Reshaping a minibinder against a Ralstonia transmembrane protein

The target is a transmembrane protein from Ralstonia, possibly just one domain of it: MTSRANMSDDVTLKERAETDPVLQRVLETYCDMCHGLARDYWKGFLEISATNDPASAMALASAYAAKFEEVIARKAAEYEAEAGIPGLGERYLAYIEEERERLLQEYQRDPAALRRSLGAPQLVPETAPARQDRQRMSMGELAARTAVRATVWTLVRDAIRAILR

We start from this 65-residue minibinder: MSIEEILEKEIEKLDKILDRIVEYAEENNLSGETRDRVFLIFLIVFAAKIKVQRALKRVRRRRRR

Backbone model:
Amino acid sequence: MTSRANMSDDVTLKERAETDPVLQRVLETYCDMCHGLARDYWKGFLEISATNDPASAMALASAYAAKFEEVIARKAAEYEAEAGIPGLGERYLAYIEEERERLLQEYQRDPAALRRSLGAPQLVPETAPARQDRQRMSMGELAARTAVRATVWTLVRDAIRAILR
Amino acid sequence: MSIEEILEKEIEKLDKILDRIVEYAEENNLSGETRDRVFLIFLIVFAAKIKVQRALKRVRRRRRR
């Protein structure tokens, strides 16, 4: 046990909820919301991967993930402050991360099944005919192409290239 | 080496791996199952990077108080 474990509000919050039905219900509500956010996150990845060539999909996915991380970090702080419940922000992030990891395992096992489950497009052969679907999904694509690709992707690409070589 | 420096170095390693995966995808005309496998590898490494970045932010916040 480290000194940091003694300061973990998330662990204390989960323990308190075991014997506090009102708090338990509050946490379950956040859990359900966070599971929805994680599923939306994965659906966005799957849409990006289906509507772009592989290298572009990875660039857009990186930018999309970075933006999602900024948003959920900000929301975690806001929710904790608004509710006045120490550890809620960490619990919020943990609920999202846990579900994102579970969905990653589902993707690993059967990507087509996850795409069906989330209502995401199936993969198509690498050809040009899918470009109109990309226009309909333009919000994430636009953000990735105009703002994030220039700044965040450059850092990510430099790092990937160094490790693989 | 400080914990902050260790985490920063780990991010650099993960970024390098991600870049190699992208380069592999650029050099190969990926399709079908191989495309899904390469994208999966990318997502696993990227998820690891995100976890390390979060740990780094916690360390920096604690150093600022």

The site is mostly helical. The target offers a largely nonpolar stretch around Trp42, Phe45, Pro54 and Met58, a neighboring surface bearing Tyr107, Gln108 and Arg115, and the acidic Glu69, Glu97 and Glu101. The binder's second helix makes most of the contacts, while its first rests on target Ala55 and Met58. Every structure and every effect on binding here comes from computation, not experiment. Each round is compared with the reference, our best design so far.

Round one puts tyrosine in place of binder Phe39 and glutamine in place of Ile44, for a large predicted gain. The pose shifts, and the ring at 39 gives up target Met58 but keeps Ser49, Ala57, Ala61 and Tyr107. It also reaches target Phe45 and hydrogen bonds to its backbone. Gln44 lies against target Leu104, as isoleucine did. The new bond plausibly anchors the ring, though either mutation could contribute. Both enter the reference.

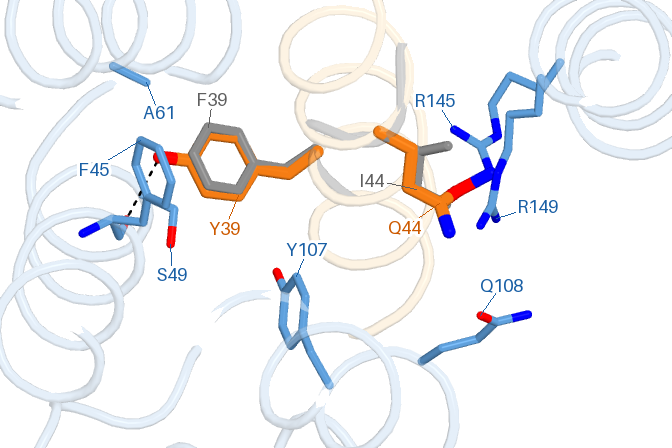
Tyr39 and Gln44 near target Phe45, Tyr107 and Gln108, with old side chains gray (overlaid on the new pose), new ones orange and target residues blue. Only one of the repeated predictions is pictured each time, with dashes for its possible hydrogen bonds; some don't hold up in repeat predictions, and the text doesn't count them.

Round two tries valine in place of binder Phe42 and alanine in place of Leu43. This is predicted to be very harmful, and no reliable pose emerges. Phe42 covered target Met58, and Leu43 met target Trp42 and Phe45, so shrinking both probably strips away nonpolar packing.

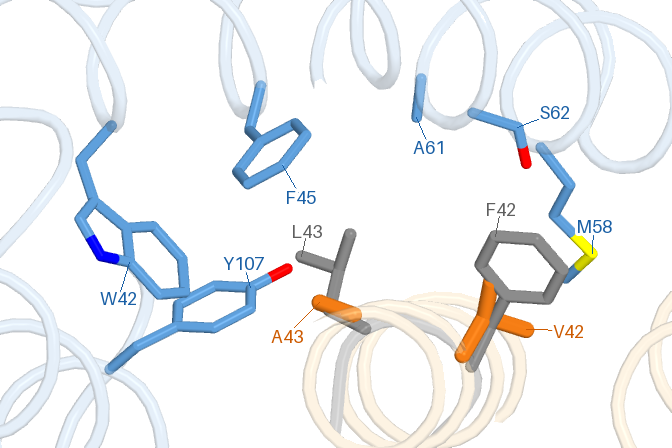
Val42 and Ala43, overlaid on the earlier pose, near target Trp42, Phe45 and Met58.

In round three, alanine in place of binder Ile41 and tyrosine in place of Phe42 bring a large predicted loss. Again the binder's placement is uncertain. A hydroxyl may sit poorly beside target Met58, or Ile41, which had no steady target contact, may support the binder's own fold.

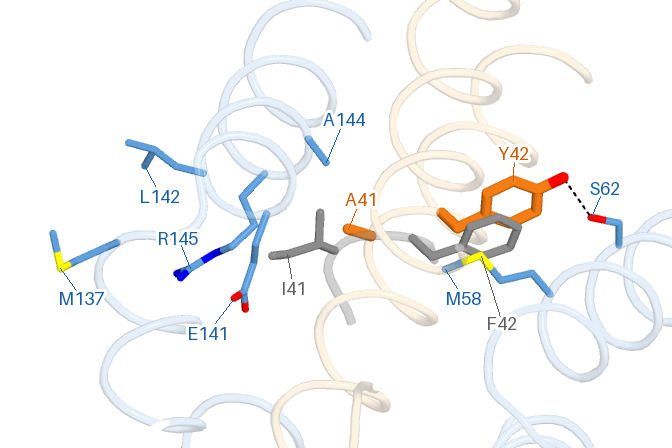
Ala41 and Tyr42 with target Met58, Ser62 and Arg145.

Round four has lysine in place of binder Glu26 and glutamate in place of Asp36, and is predicted to be harmful. Position 26 leaves target Ala55. The longer acid at 36 keeps its hydrogen bond to target Tyr107 and salt bridge to Arg115, but trades Pro111 and Leu123 for Ser49. As the pose moves, binder Leu40 reaches target Trp42 and Phe45, while Tyr39 loses its backbone bond, which may be part of the cost.

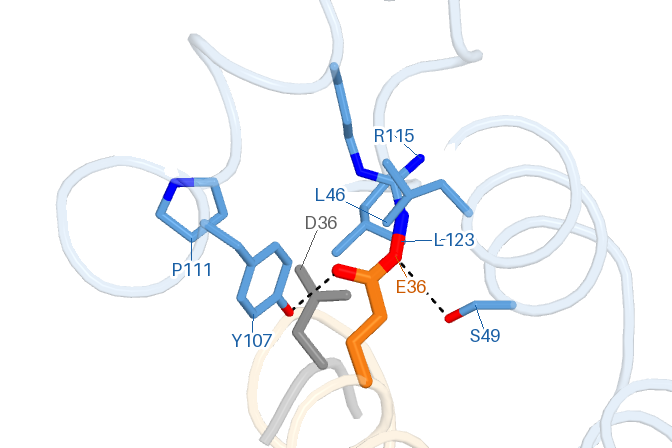
Glu36 among target Ser49, Tyr107 and Arg115.

For round five, we have phenylalanine in place of binder Tyr39 and alanine in place of Gln44. The predicted loss is large, with no dependable pose. Phenylalanine cannot hydrogen bond to the target Phe45 backbone, and alanine offers Leu104 less surface. Either could matter.

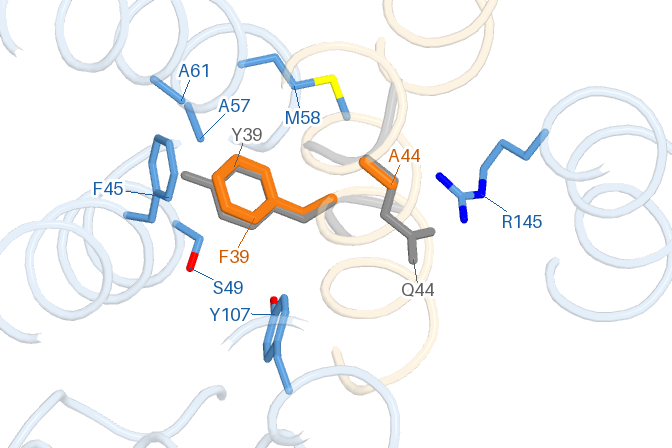
Phe39 and Ala44, overlaid on the earlier pose, near target Phe45, Ser49 and Tyr107.

Round six, with alanine in place of binder Leu14 and tryptophan in place of Phe46, is predicted to be strongly harmful. It yields no trustworthy complex. Phe46 lay against target Ser62 and Ala65, where a larger ring may not fit. Leu14 had no steady target contact, but trimming it could loosen the binder's core.

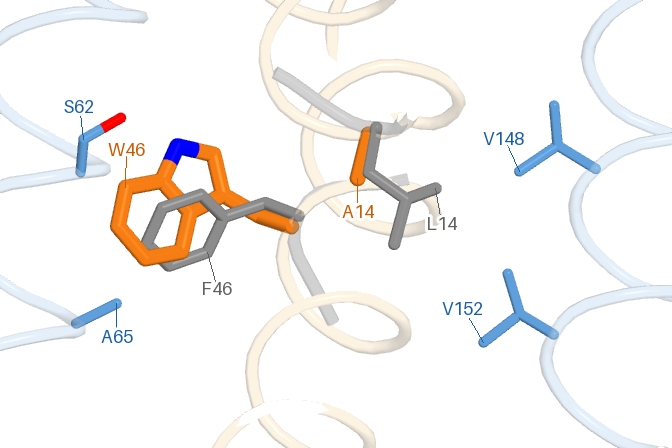
Ala14 and Trp46, overlaid on the earlier pose, with target Ser62 and Ala65.

Round seven pairs phenylalanine in place of binder Tyr39 with arginine in place of Lys51. Another large predicted loss follows, and the pose is unresolved. Arginine retains the charge that paired Lys51 with target Glu101, so suspicion falls again on the missing hydroxyl, though arginine's bulkier tip could also be responsible.

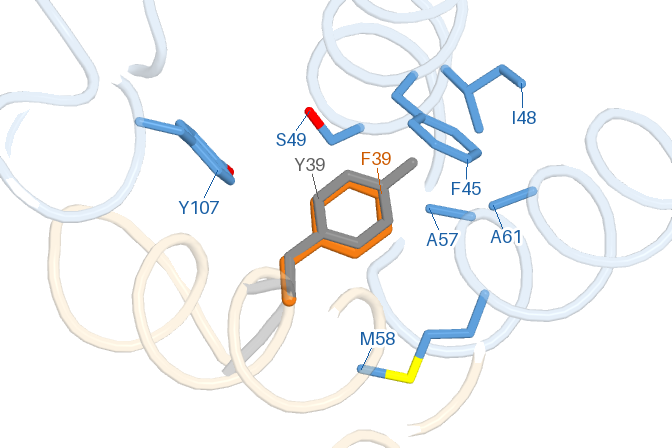
Phe39, overlaid on the earlier pose, near target Phe45, Ala61 and Tyr107.

In round eight, lysine in place of binder Arg20 and leucine in place of Ala48 are predicted to be harmful. Neither position steadily touches the target, before or after. The pose shifts, but the contacts do not explain the result.

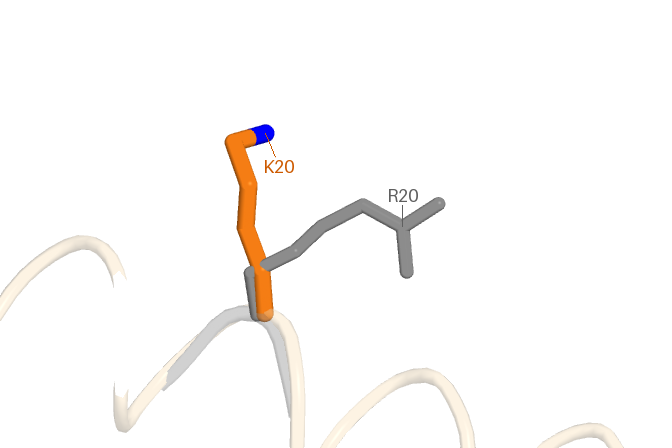
Lys20, with the old binder overlaid and no target residue close enough to draw.

Round nine puts lysine in place of binder Glu10 and leucine in place of binder Ala55, giving a predicted loss. These positions also stay clear of the target. In the shifted pose, binder Leu43 reaches target Tyr107 and Gln44 hydrogen bonds to target Gln108, additions that leave the loss unexplained.

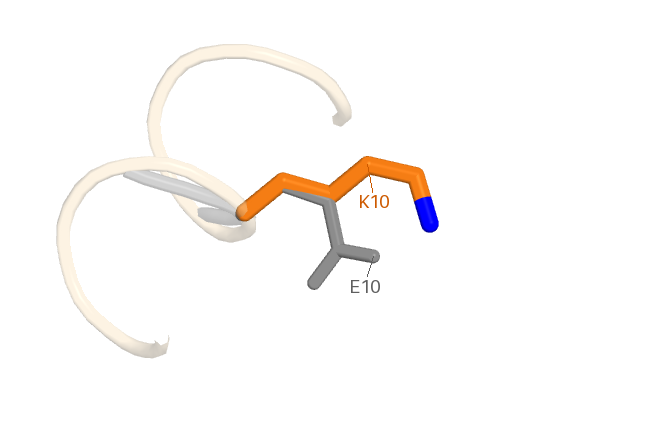
Lys10, with the old binder overlaid and no target residue within drawing range.

Round ten combines glutamate in place of binder Asp36 with glycine in place of Leu40. The result is a large predicted gain. Glu36 keeps the aspartate's contacts with target Tyr107, Pro111, Arg115 and Leu123, and adds a backbone hydrogen bond with Tyr107. Where leucine pressed on target Tyr107 and Gln108, glycine only grazes them, and binder Gln44 now hydrogen bonds to Gln108. Removing bulk may let the helix settle closer, which could explain why glutamate fares differently than in round four. Both mutations join the reference.

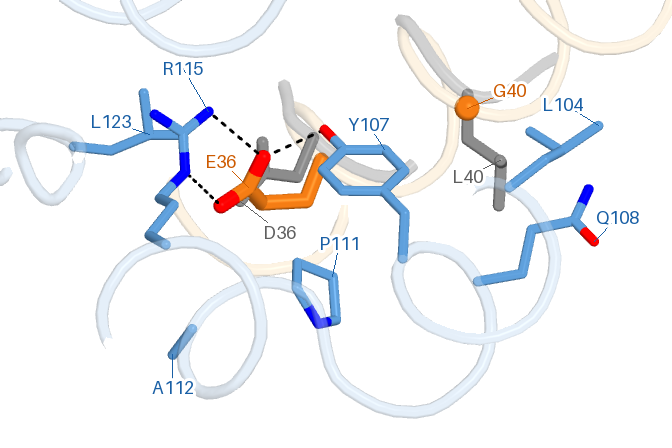
Glu36 and Gly40 beside target Tyr107, Gln108 and Arg115.

With glutamine in place of binder Phe42 and threonine in place of Arg54, round eleven is predicted to be very harmful. No convincing pose remains. A polar amide is probably a poor cover for target Met58, and threonine cannot reproduce the salt bridges to target Glu69 and Glu97.

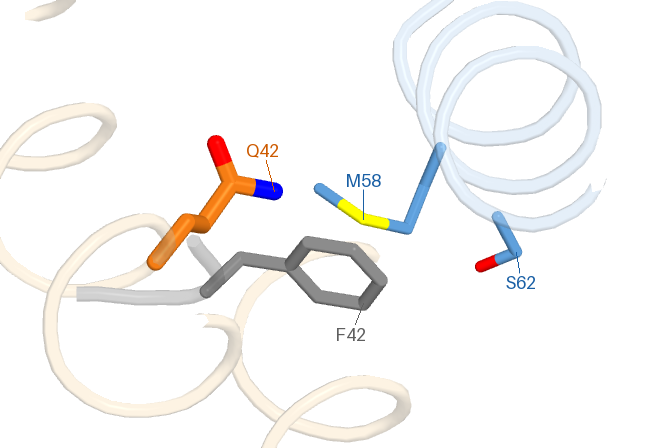
Gln42 near target Met58 and Ser62.

Round twelve takes lysine in place of binder Arg35 and valine in place of Phe42, at a large predicted loss. The binder finds no reliable placement. Arg35 hydrogen bonded to the backbone of target Ser49 and Asn52, which lysine may do less well. But we have also removed the ring from target Met58, as in round two.

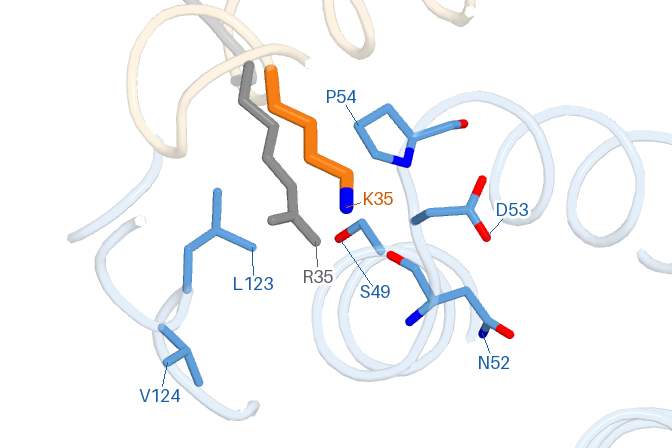
Lys35, overlaid on the earlier pose, near target Ser49, Asn52 and Pro54.

In round thirteen, glycine in place of binder Val22 and threonine in place of Arg35 are predicted to be harmless, with essentially no change. The pose shifts and Gly22 only brushes target Ala55 and Met58, the latter previously valine's partner. Thr35 still meets target Pro54 and Leu123, without arginine's backbone bonds. Those bonds therefore look dispensable, which points toward Val42 in the previous round. The reference stays as it is.

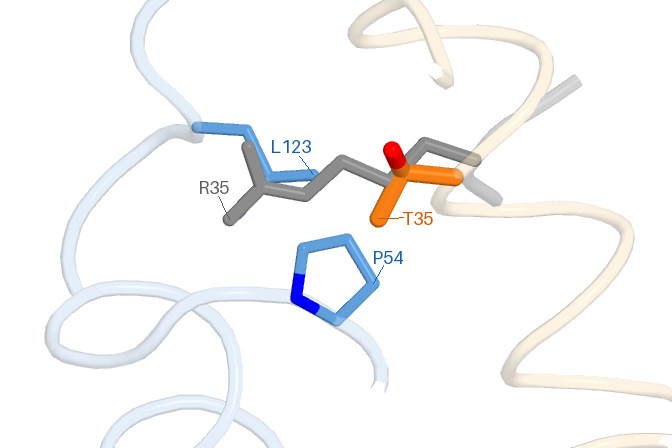
Thr35 beside target Pro54 and Leu123, with the old binder overlaid.

Round fourteen brings valine in place of binder Gly40 and lysine in place of Arg54, and the predicted loss is large. Val40 packs against target Trp42, Phe45 and Tyr107, but the binder moves, its Ile21 leaving target Met58 and its Leu30 leaving Pro54. Lys54, though still positive, loses the bridges to target Glu69 and Glu97. The rearrangement resembles round four, suggesting that bulk at 40 suits Glu36 poorly, although lysine's shorter reach may also count.

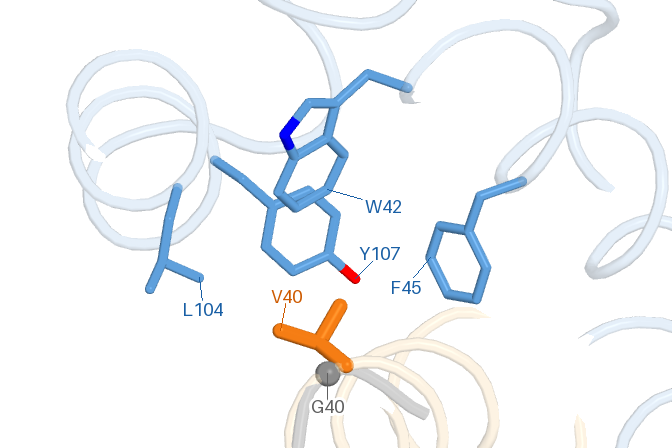
Val40 against target Trp42, Phe45 and Tyr107, with the old binder overlaid.

Round fifteen, phenylalanine in place of binder Glu36 and histidine in place of Lys51, is predicted to be severely harmful. The pose becomes uncertain. Phenylalanine cannot form a salt bridge with target Arg115, and a short, mostly neutral histidine is unlikely to hold target Glu101.

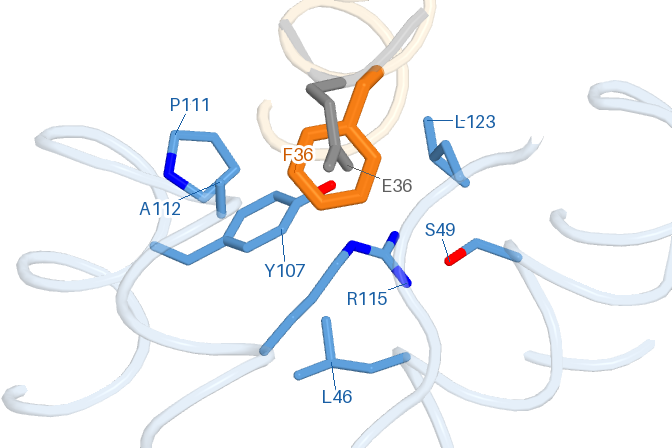
Phe36, overlaid on the earlier pose, near target Tyr107, Pro111 and Arg115.

Round sixteen sets phenylalanine in place of binder Leu30 and serine in place of Tyr39, producing a large predicted loss. In the altered pose, Phe30 only skims target Pro54, which leucine packed against. Ser39 retains just target Tyr107, losing the other packing and the bond to Phe45. A hydroxyl without the ring's reach appears insufficient.

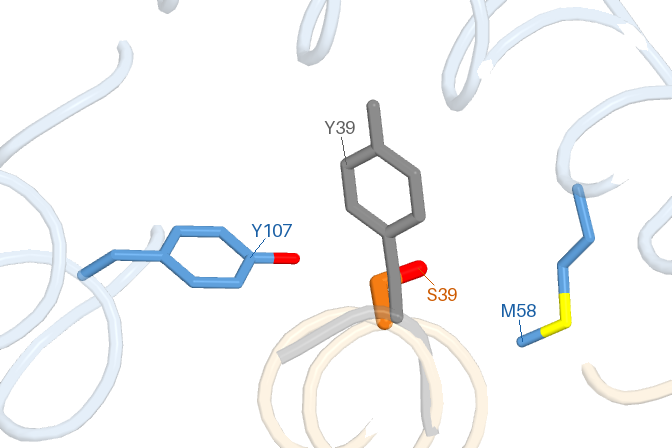
Ser39 with target Met58 and Tyr107, the old binder overlaid.

The best design overall is the reference from round ten. It carries Glu36, Tyr39, Gly40 and Gln44, and shows a confidently modelled interface and a large predicted gain over the start: MSIEEILEKEIEKLDKILDRIVEYAEENNLSGETRERVYGIFLQVFAAKIKVQRALKRVRRRRRR

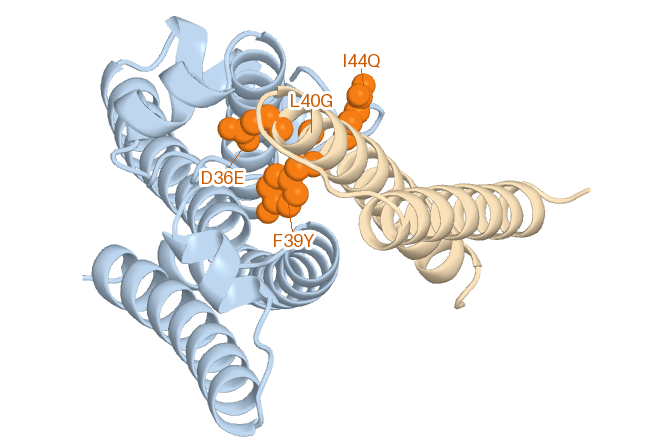
The whole final complex, with the target pale blue, the binder pale orange and side chains changed from the start as orange spheres.

So what does this target want? Mutations came in pairs, so each preference is an inference. The predictions favor tyrosine at binder position 39, packing among target Phe45, Ala61 and Tyr107 while bonding to the Phe45 backbone. They favor glutamate at 36 for target Tyr107 and Arg115, together with glycine at 40, and glutamine at 44 for target Leu104 and Gln108.

They also favor keeping the binder's nonpolar face: Phe42 on target Met58, Leu43 on Trp42 and Phe45, and Phe46 on Ser62 and Ala65. Binder Lys51 and Arg54 supply positive charge for the target's glutamates, while positions 22 and 35 seem more forgiving. The predictions argue against replacing Phe42, losing the ring or hydroxyl of Tyr39, adding bulk at 40 alongside Glu36, removing the salt bridges, and assuming that positions away from the interface are free to change.